The surface in question was a patch on a protein-tyrosine-phosphatase from Gemmatimonadota, made up of two helices and the loops beside them. Over it lay a minibinder of 64 residues, folded into three helices. All the structures and outcomes here came from computer prediction, and none from experiment.

The target's sequence was: MRLLFVCTGNTCRSPMAEVIARSVAAERGVVELQVSSAGTSAWDGASASDGALLVAMEHGLDLGTHRARPLSRDAVASADLILVMGPHHRERVLALGGEGRTSLLTDFAARSTEGRPVQDPFGGDLEIYRATYEELTQEIARVLDRLVSDGSGGAAGTSGPSSDTPPPRG

The binder started as: MDEEALERIIEALKDERFRKGARRKLERIASKGSPSSNPKLREELSEDAKVILKKIDEVEAALQ

Folding the sequences together gives this model.
């Protein structure tokens, strides 16, 4: 499974989401998850913000090698699931061909359509960066629960048509 | 920074690769400051970086 997180700058929310998802996947023995991130208005090659760097370090995660990248058609085409932080990000992904594979992070995590965005810590104090990290951790834990449940046995009947016998015409 | 965060950092700092990478980043933040336009954030980042750098020194001493 190839998972893409999308925010605006690819310096705060989506890099934090990326390393959180890798950490949770490793803890749970989910070895076939490939995680990446991009930004709808990213400055190519920009480092993660220092707030994100420090908060990730507080949790033992390293964003120091992160380099921001613009959202592209190739990134959208390569992802199996695209999780966005807000409705503007969703619109940009859909314009690049992400239909049927794109959800707000919080909606996918909760199996809902409420449309709640993940807060943007930009311009805030360090406490806002910490709060955003905790929100992402909670939501991503639910995302991974859902991915494991849906992929591991079809117990909920949601995987019956696709998991063991791919449909002949889509 | 609270005591729970410090306990998580100390545990993570036992890994040598993480500890060396963290030191490099934190030394930049503590000495050069953050480019943020929010002065309270800049101060908080510098203060927390110095706290974590001290913990790195303590972990390295305890591992000798």
């Amino acid at each position: 499974m190839r998972l893409l997180f999308v925010c605006t700058g690819n310096t705060c929310r989506s890099p934090m989401a990326e390393v959180i998802a890798r950490s949770v996947a490793a803890e749970r023995g989910v070895v076939e998850l490939q995680v990446s991130s991009a930004g709808t208005s990213a400055w190519d090659g920009a480092s993660a913000s220092d707030g994100a760097l420090l908060v990730a370090m507080e949790h033992g995660l390293d964003l120091g090698t992160h380099r921001a990248r613009p959202l592209s058609r190739d990134a959208v085409a390569s992802a199996d699931l695209i999780l966005v932080m807000g409705p503007h990000h969703r619109e940009r992904v859909l314009a690049l061909g992400g239909e049927g594979r794109t959800s707000l992070l919080t909606d996918f995590a909760a199996r809902s359509t409420e449309g709640r965005p993940v807060q943007d810590p930009f311009g805030g104090d360090l406490e806002i960066y910490r709060a955003t990290y905790e929100e992402l951790t909670q939501e991503i834990a639910r995302v991974l629960d859902r991915l494991v449940s849906d992929g591991s046995g079809g117990a909920a009947g949601t995987s019956g048509p696709s998991s063991d016998t791919p449909p002949p015409r889509g | 920074m609270d005591e729970e965060a410090l306990e998580r950092i100390i545990e993570a700092l036992k890994d040598e690769r993480f500890r060396k990478g963290a030191r490099r980043k934190l030394e930049r933040i503590a000495s050069k400051g953050s480019p943020s336009s929010n002065p309270k954030l800049r101060e908080e980042l510098s203060e927390d970086a110095k706290v974590i750098l001290k913990k790195i020194d303590e972990v390295e001493a305890a591992l000798q």

On the target, one helix ran from Asp50 to His59 and led into a loop from Gly60 to Asp62. Another loop, Gly123 to Asp125, led into the helix bearing Leu126, Tyr129 and Arg130. Every mutation was made in the binder, and each mutant was compared with the baseline, meaning the best design up to that point.

When p.Phe18Val/p.Ala22Lys was applied to the binder, predicted binding went down sharply. In the binder's second helix, Phe18 had rested on the target's Gly60 and Asp62, and Ala22 on its Met57. The mutant could not be placed reliably, so there were no new contacts to inspect. Losing an aromatic ring or putting a charge beside methionine could each have hurt.

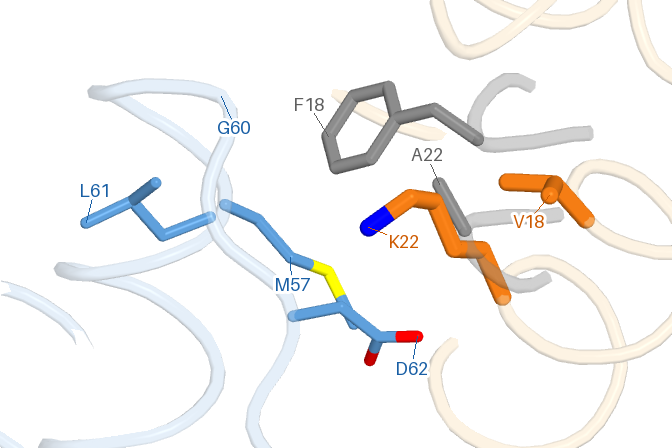
The p.Phe18Val/p.Ala22Lys site near target Met57, Gly60, Leu61 and Asp62, with old side chains gray, new ones orange and target residues blue. These views use one predicted model apiece and draw its polar contacts as dashes; the discussion ignores those that don't recur across predictions.

The p.Ile9Val/p.Ile29Val variant showed greatly reduced binding in the prediction. Each mutation removed just one carbon. Position 9, in the first helix, kept its contact with the target's Glu58 but lost Met57, while position 29, in the second, now only grazed the target's Asp50. Valine seemed too short at one or both sites.

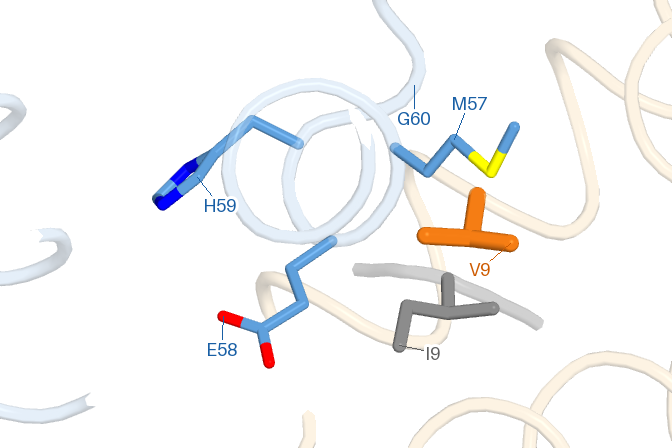
The p.Ile9Val site, with target Met57, Glu58, His59 and Gly60.

Next the second helix was changed by p.Ala22Gly/p.Lys25Arg, and what followed for modelled binding was impairment. Arg25 settled against the target's Leu53, where lysine had only brushed Gly64, but Gly22 gave up the contact with target Met57. Glycine also tends to loosen helices, which may have outweighed anything the arginine added.

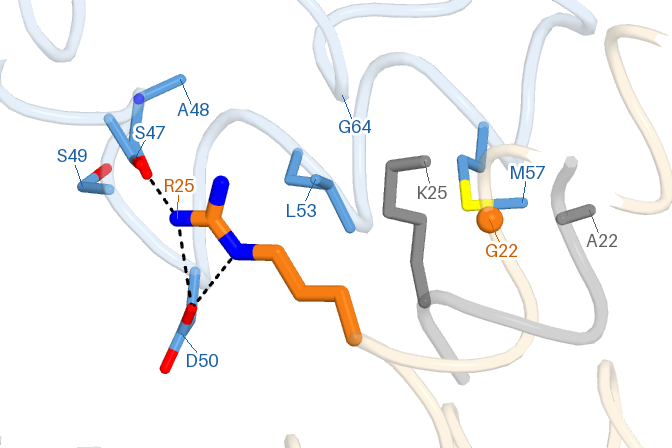
The p.Ala22Gly/p.Lys25Arg site, with target residues including Asp50, Leu53, Met57 and Gly64.

The verdict on p.Leu41Lys was that it made the binder a far worse predicted partner. Leu41, in the third helix, had nestled against the target's Asp125, Leu126 and Tyr129. With lysine, no dependable arrangement of the complex emerged. Despite the nearby aspartate, this spot apparently needed a nonpolar side chain.

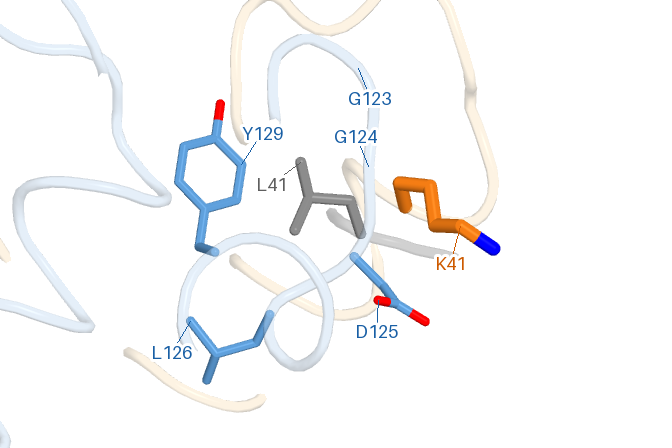
The p.Leu41Lys site, with target Gly123, Gly124, Asp125, Leu126 and Tyr129.

With p.Ser46Glu, the binder appeared in the model to bind more tightly. Neither side chain at this third-helix position made lasting contact with the target, so the interface offered no explanation. Glutamate favors helices more than serine does and may have steadied the binder. This mutant became the baseline.

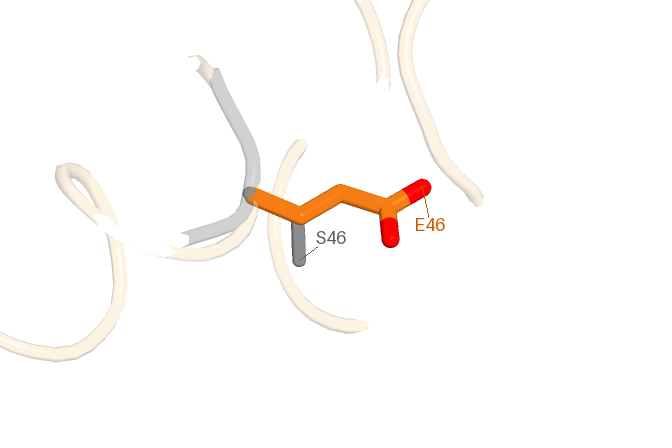
The p.Ser46Glu site, with no target residue near enough to be drawn.

When the binder underwent p.Arg8Ser/p.Glu44Tyr, its complex was predicted to form much less readily. Arg8, in the first helix, had hydrogen-bonded to the backbone of target Glu58 and leaned on His59. Glu44, in the third, had both packed against target Leu126 and hydrogen-bonded to its backbone. The mutant had no trustworthy placement, and either loss could have been responsible.

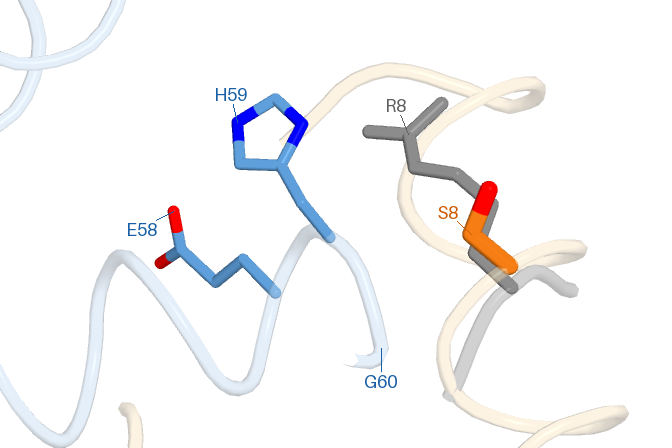
The p.Arg8Ser site, with target Glu58, His59 and Gly60.

Once p.Ala12Ser/p.Glu44Leu was applied, computed binding fell steeply. Ala12, in the first helix, had sat against the target's Gly60, and serine made that spot more polar. Leucine at 44 might have suited the side chain of target Leu126, but could not supply glutamate's hydrogen bond to the backbone. Again, the model found no convincing way to seat the binder.

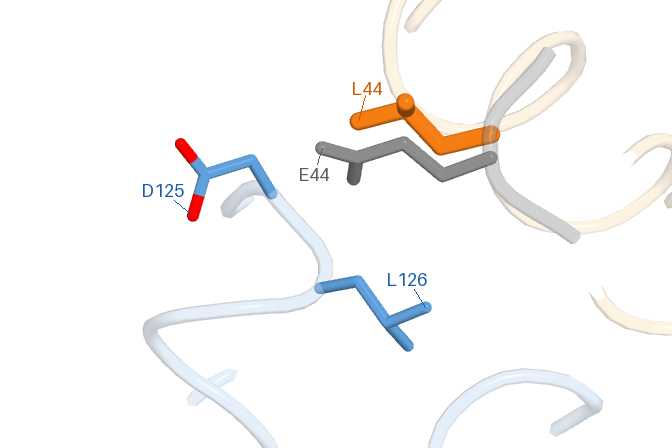
The p.Glu44Leu site, with target Asp125 and Leu126.

The p.Phe18Val/p.Ala22Leu variant showed reduced predicted binding. Phe18 had covered the target's Gly60, Leu61 and Asp62, whereas valine scarcely reached Asp62. Leu22 kept target Met57 and added Asp62. The first helix also changed partners, with Arg8 leaving the backbone of target Glu58 for that of His59 and forming a salt bridge to target Glu27. Leucine was less costly than lysine had been alongside Val18, though on a different baseline, and it apparently could not make up for the missing ring.

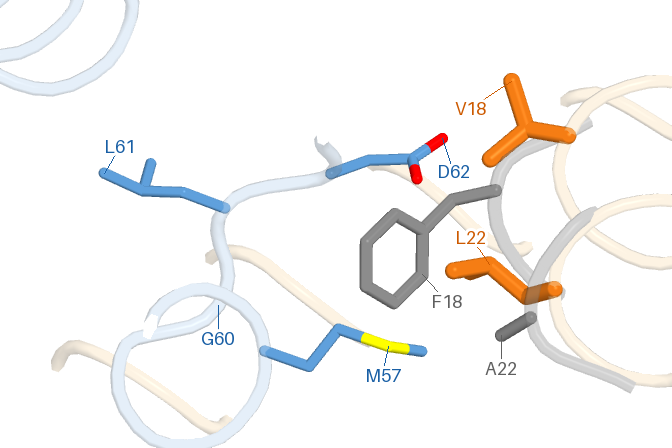
The p.Phe18Val/p.Ala22Leu site, with target Met57, Gly60, Leu61 and Asp62.

The third helix was then changed by p.Asp48Tyr, and the predicted consequence was weaker binding. Asp48 had touched the target's Leu54 and formed a salt bridge with Arg130, while sitting close to the like charge of Glu58. Tyrosine kept Leu54 and turned that repulsion into packing and a hydrogen bond. But it left target Arg130 without its partner, and the binder's Ala12 slipped off target Gly60. Those losses may have tipped the balance.

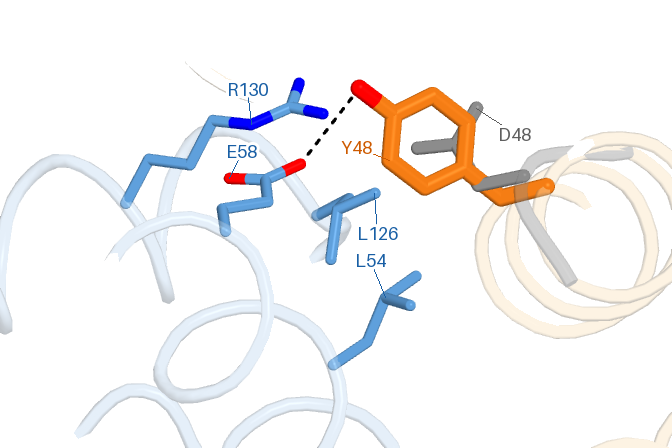
The p.Asp48Tyr site, with target Leu54, Glu58, Leu126 and Arg130.

As for p.Leu41Ile, it made the modelled binding far worse. The side chain moved from the target's Asp125 and Leu126 to Gly124 and Asp125. The binder's Leu45 picked up Leu126, but its Glu44 came close to the like-charged Asp125, and its Arg8 and Asn38 lost hydrogen bonds to the backbone of target Glu58 and Gly124. Leucine and isoleucine differ only in where they branch, so shape seemed to matter here as well as hydrophobicity.

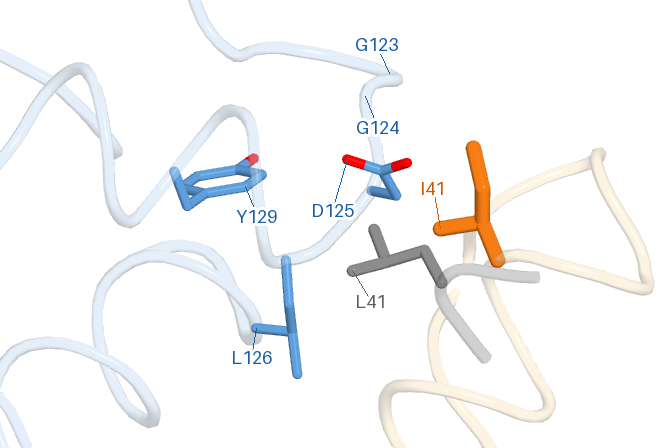
The p.Leu41Ile site, with target Gly123, Gly124, Asp125, Leu126 and Tyr129.

With p.Glu44Leu/p.Val59Ile, the binder was predicted to hold the target far less tightly, and its position became uncertain. Val59, in the third helix, had made no consistent target contact, which pointed suspicion at Glu44 and its hydrogen bond to the backbone of target Leu126. A carboxylate is a natural partner for the exposed amides at the start of a helix. Still, Glu44 had only been replaced in company with other mutations.

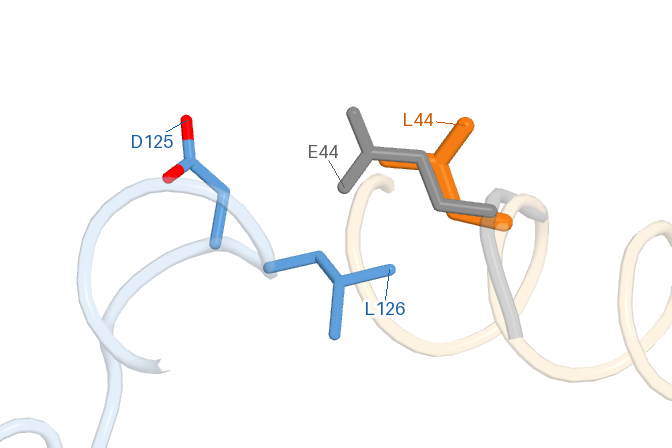
The p.Glu44Leu site, with target Asp125 and Leu126 drawn alongside.

When the binder underwent p.Arg17Glu/p.Lys25Phe, the modelled complex formed more readily. Both positions lay in the second helix, and 17 stayed clear of the target throughout. Lys25 had touched the target's Leu53 and Gly64, close to the like charge of Arg67. Phenylalanine removed that repulsion and spread across target Asp50, Leu53, Leu54 and Met57, while the binder's Phe18 and Ile52 also gained Met57. A ring on this largely nonpolar face was the likelier cause, although it was not tested alone. Both mutations entered the baseline.

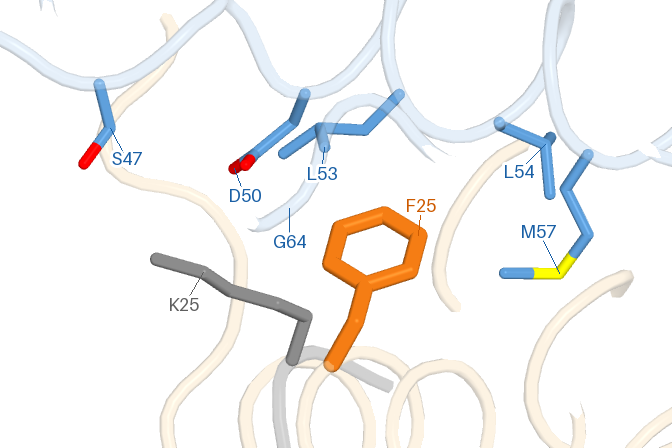
The p.Lys25Phe site, with target residues including Asp50, Leu53, Leu54 and Met57.

With p.Arg8Lys/p.Arg28Lys applied, expected binding dropped a long way. Both charges were preserved, and Lys28, in the second helix, kept the salt bridge to target Asp50. Lys8 still touched target His59 but lost the hydrogen bond to the Glu58 backbone. Arginine's broader hydrogen-bonding group may have mattered at either site, though the contacts hardly explained so large a fall.

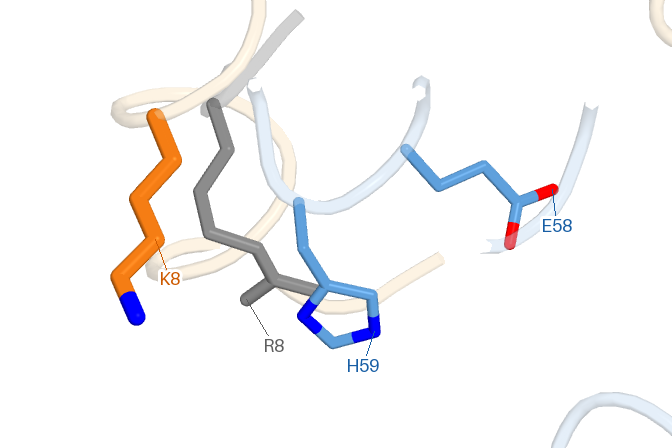
The p.Arg8Lys site, with target Glu58 and His59.

The p.Ala22Ser/p.Lys40Glu variant showed much weaker computed binding. Ser22 still touched the target's Met57. In the third helix, however, Lys40's salt bridge with target Asp125 gave way to two neighboring negative charges, and the binder's Asn38 lost its hydrogen bond to that same aspartate. The charge reversal was the more plausible culprit.

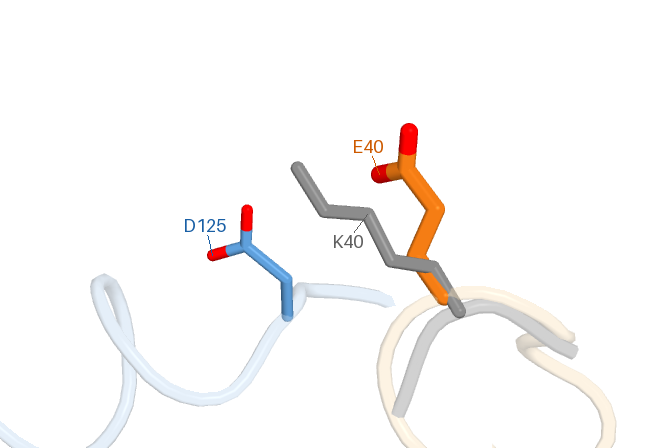
The p.Lys40Glu site, with target Asp125.

The binder was changed by p.Arg8Ile/p.Asp48Trp, with about no net effect on predicted binding. Ile8 kept target His59 without the hydrogen bond to Glu58, so that bond was not indispensable. Trp48 packed on target Leu54, shedding both the repulsion from Glu58 and the salt bridge to Arg130, and the binder's Asn38 lost its bond to target Asp125. Gains and losses may have cancelled, and the baseline stayed as it was.

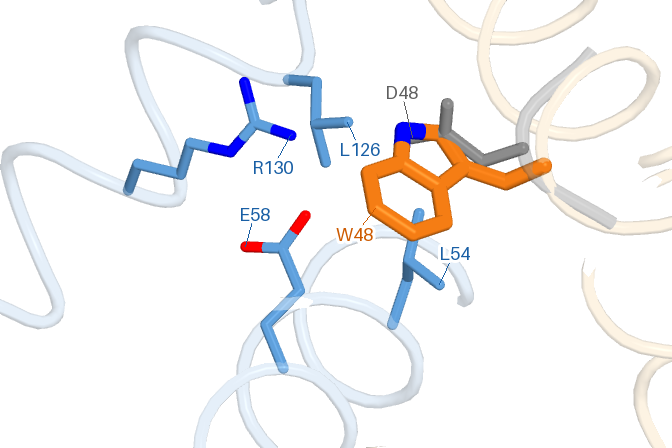
The p.Asp48Trp site, with target Leu54, Glu58, Leu126 and Arg130.

The finding for p.Ala30Lys/p.Asp48Tyr was that the binder bound better in the prediction. Position 30, in the second helix, had no regular target contact before or after. This time Tyr48 packed on the target's Leu54, Glu58 and Leu126 and hydrogen-bonded to both Glu58 and Arg130, replacing the salt bridge with another polar link. The binder's Asn38 and Leu41 gained packing, while its Arg8, Phe18 and Ala22 lost some. Tyrosine alone had hurt on an earlier baseline, so the difference could have come from Lys30, from the intervening Glu17 and Phe25, or from their combination. Both mutations were carried forward.

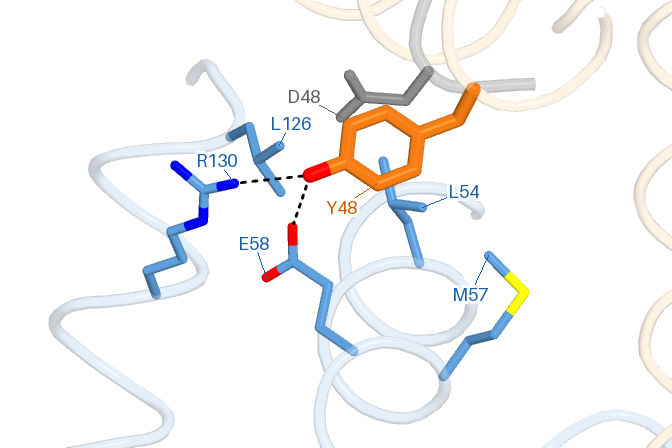
The p.Asp48Tyr site, with target Leu54, Met57, Glu58, Leu126 and Arg130.

With p.Phe18Trp, the binder appeared in the calculation to bind less tightly. Tryptophan kept the packing on target Met57, Gly60 and Leu61 and added hydrogen bonds to the backbone of the latter two. Elsewhere, the binder's Arg8 regained target His59, and its Asn38 traded packing on target Asp125 for a bond to the Gly124 backbone. These contacts did not account for the decline, though the larger ring may have fitted less comfortably. Phe18 stayed.

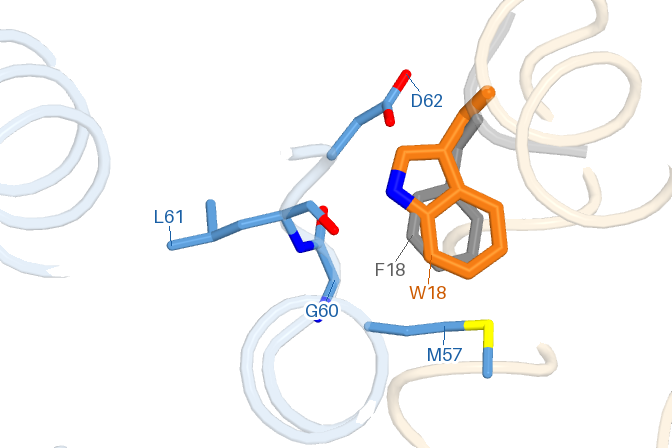
The p.Phe18Trp site, with target Met57, Gly60, Leu61 and Asp62.

The best design overall therefore carried p.Arg17Glu/p.Lys25Phe/p.Ala30Lys/p.Ser46Glu/p.Asp48Tyr. It was predicted to bind far better than the starting design, with a confidently modelled interface.

Its sequence was: MDEEALERIIEALKDEEFRKGARRFLERIKSKGSPSSNPKLREELEEYAKVILKKIDEVEAALQ

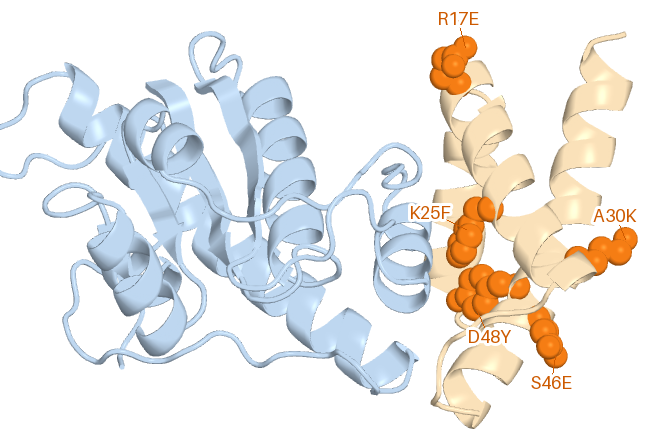
The whole final complex, with the target pale blue, the binder pale orange and the side chains that differ from the start shown as orange spheres.

So what did this target want? The predictions favored nonpolar cover for its Leu53, Leu54 and Met57, supplied by the binder's Ile9, Phe25, Leu26 and Leu45, with Phe18 extending over the Gly60 loop. Near target Leu126 they favored leucine at binder position 41, over both lysine and isoleucine. At position 48 they favored a tyrosine bridging target Glu58 and Arg130, but only in the later sequence context.

Around that core, the favored design matched the target's polar groups. The binder's Arg28 and Ser34 met target Asp50, its Lys40 met Asp125, and its Asn38, Glu44 and Arg8 bonded to the backbone of Gly123, Leu126 and Glu58, respectively. On the evidence of paired mutations, the predictions disfavored shortening Ile9 and Ile29 together, shrinking Phe18, replacing Ala22 or Glu44, swapping both arginines at 8 and 28 for lysine, and facing target Asp125 with an acid at position 40. Nor did they reward extra hydrogen bonds for their own sake, since phenylalanine was preferred to tryptophan at position 18.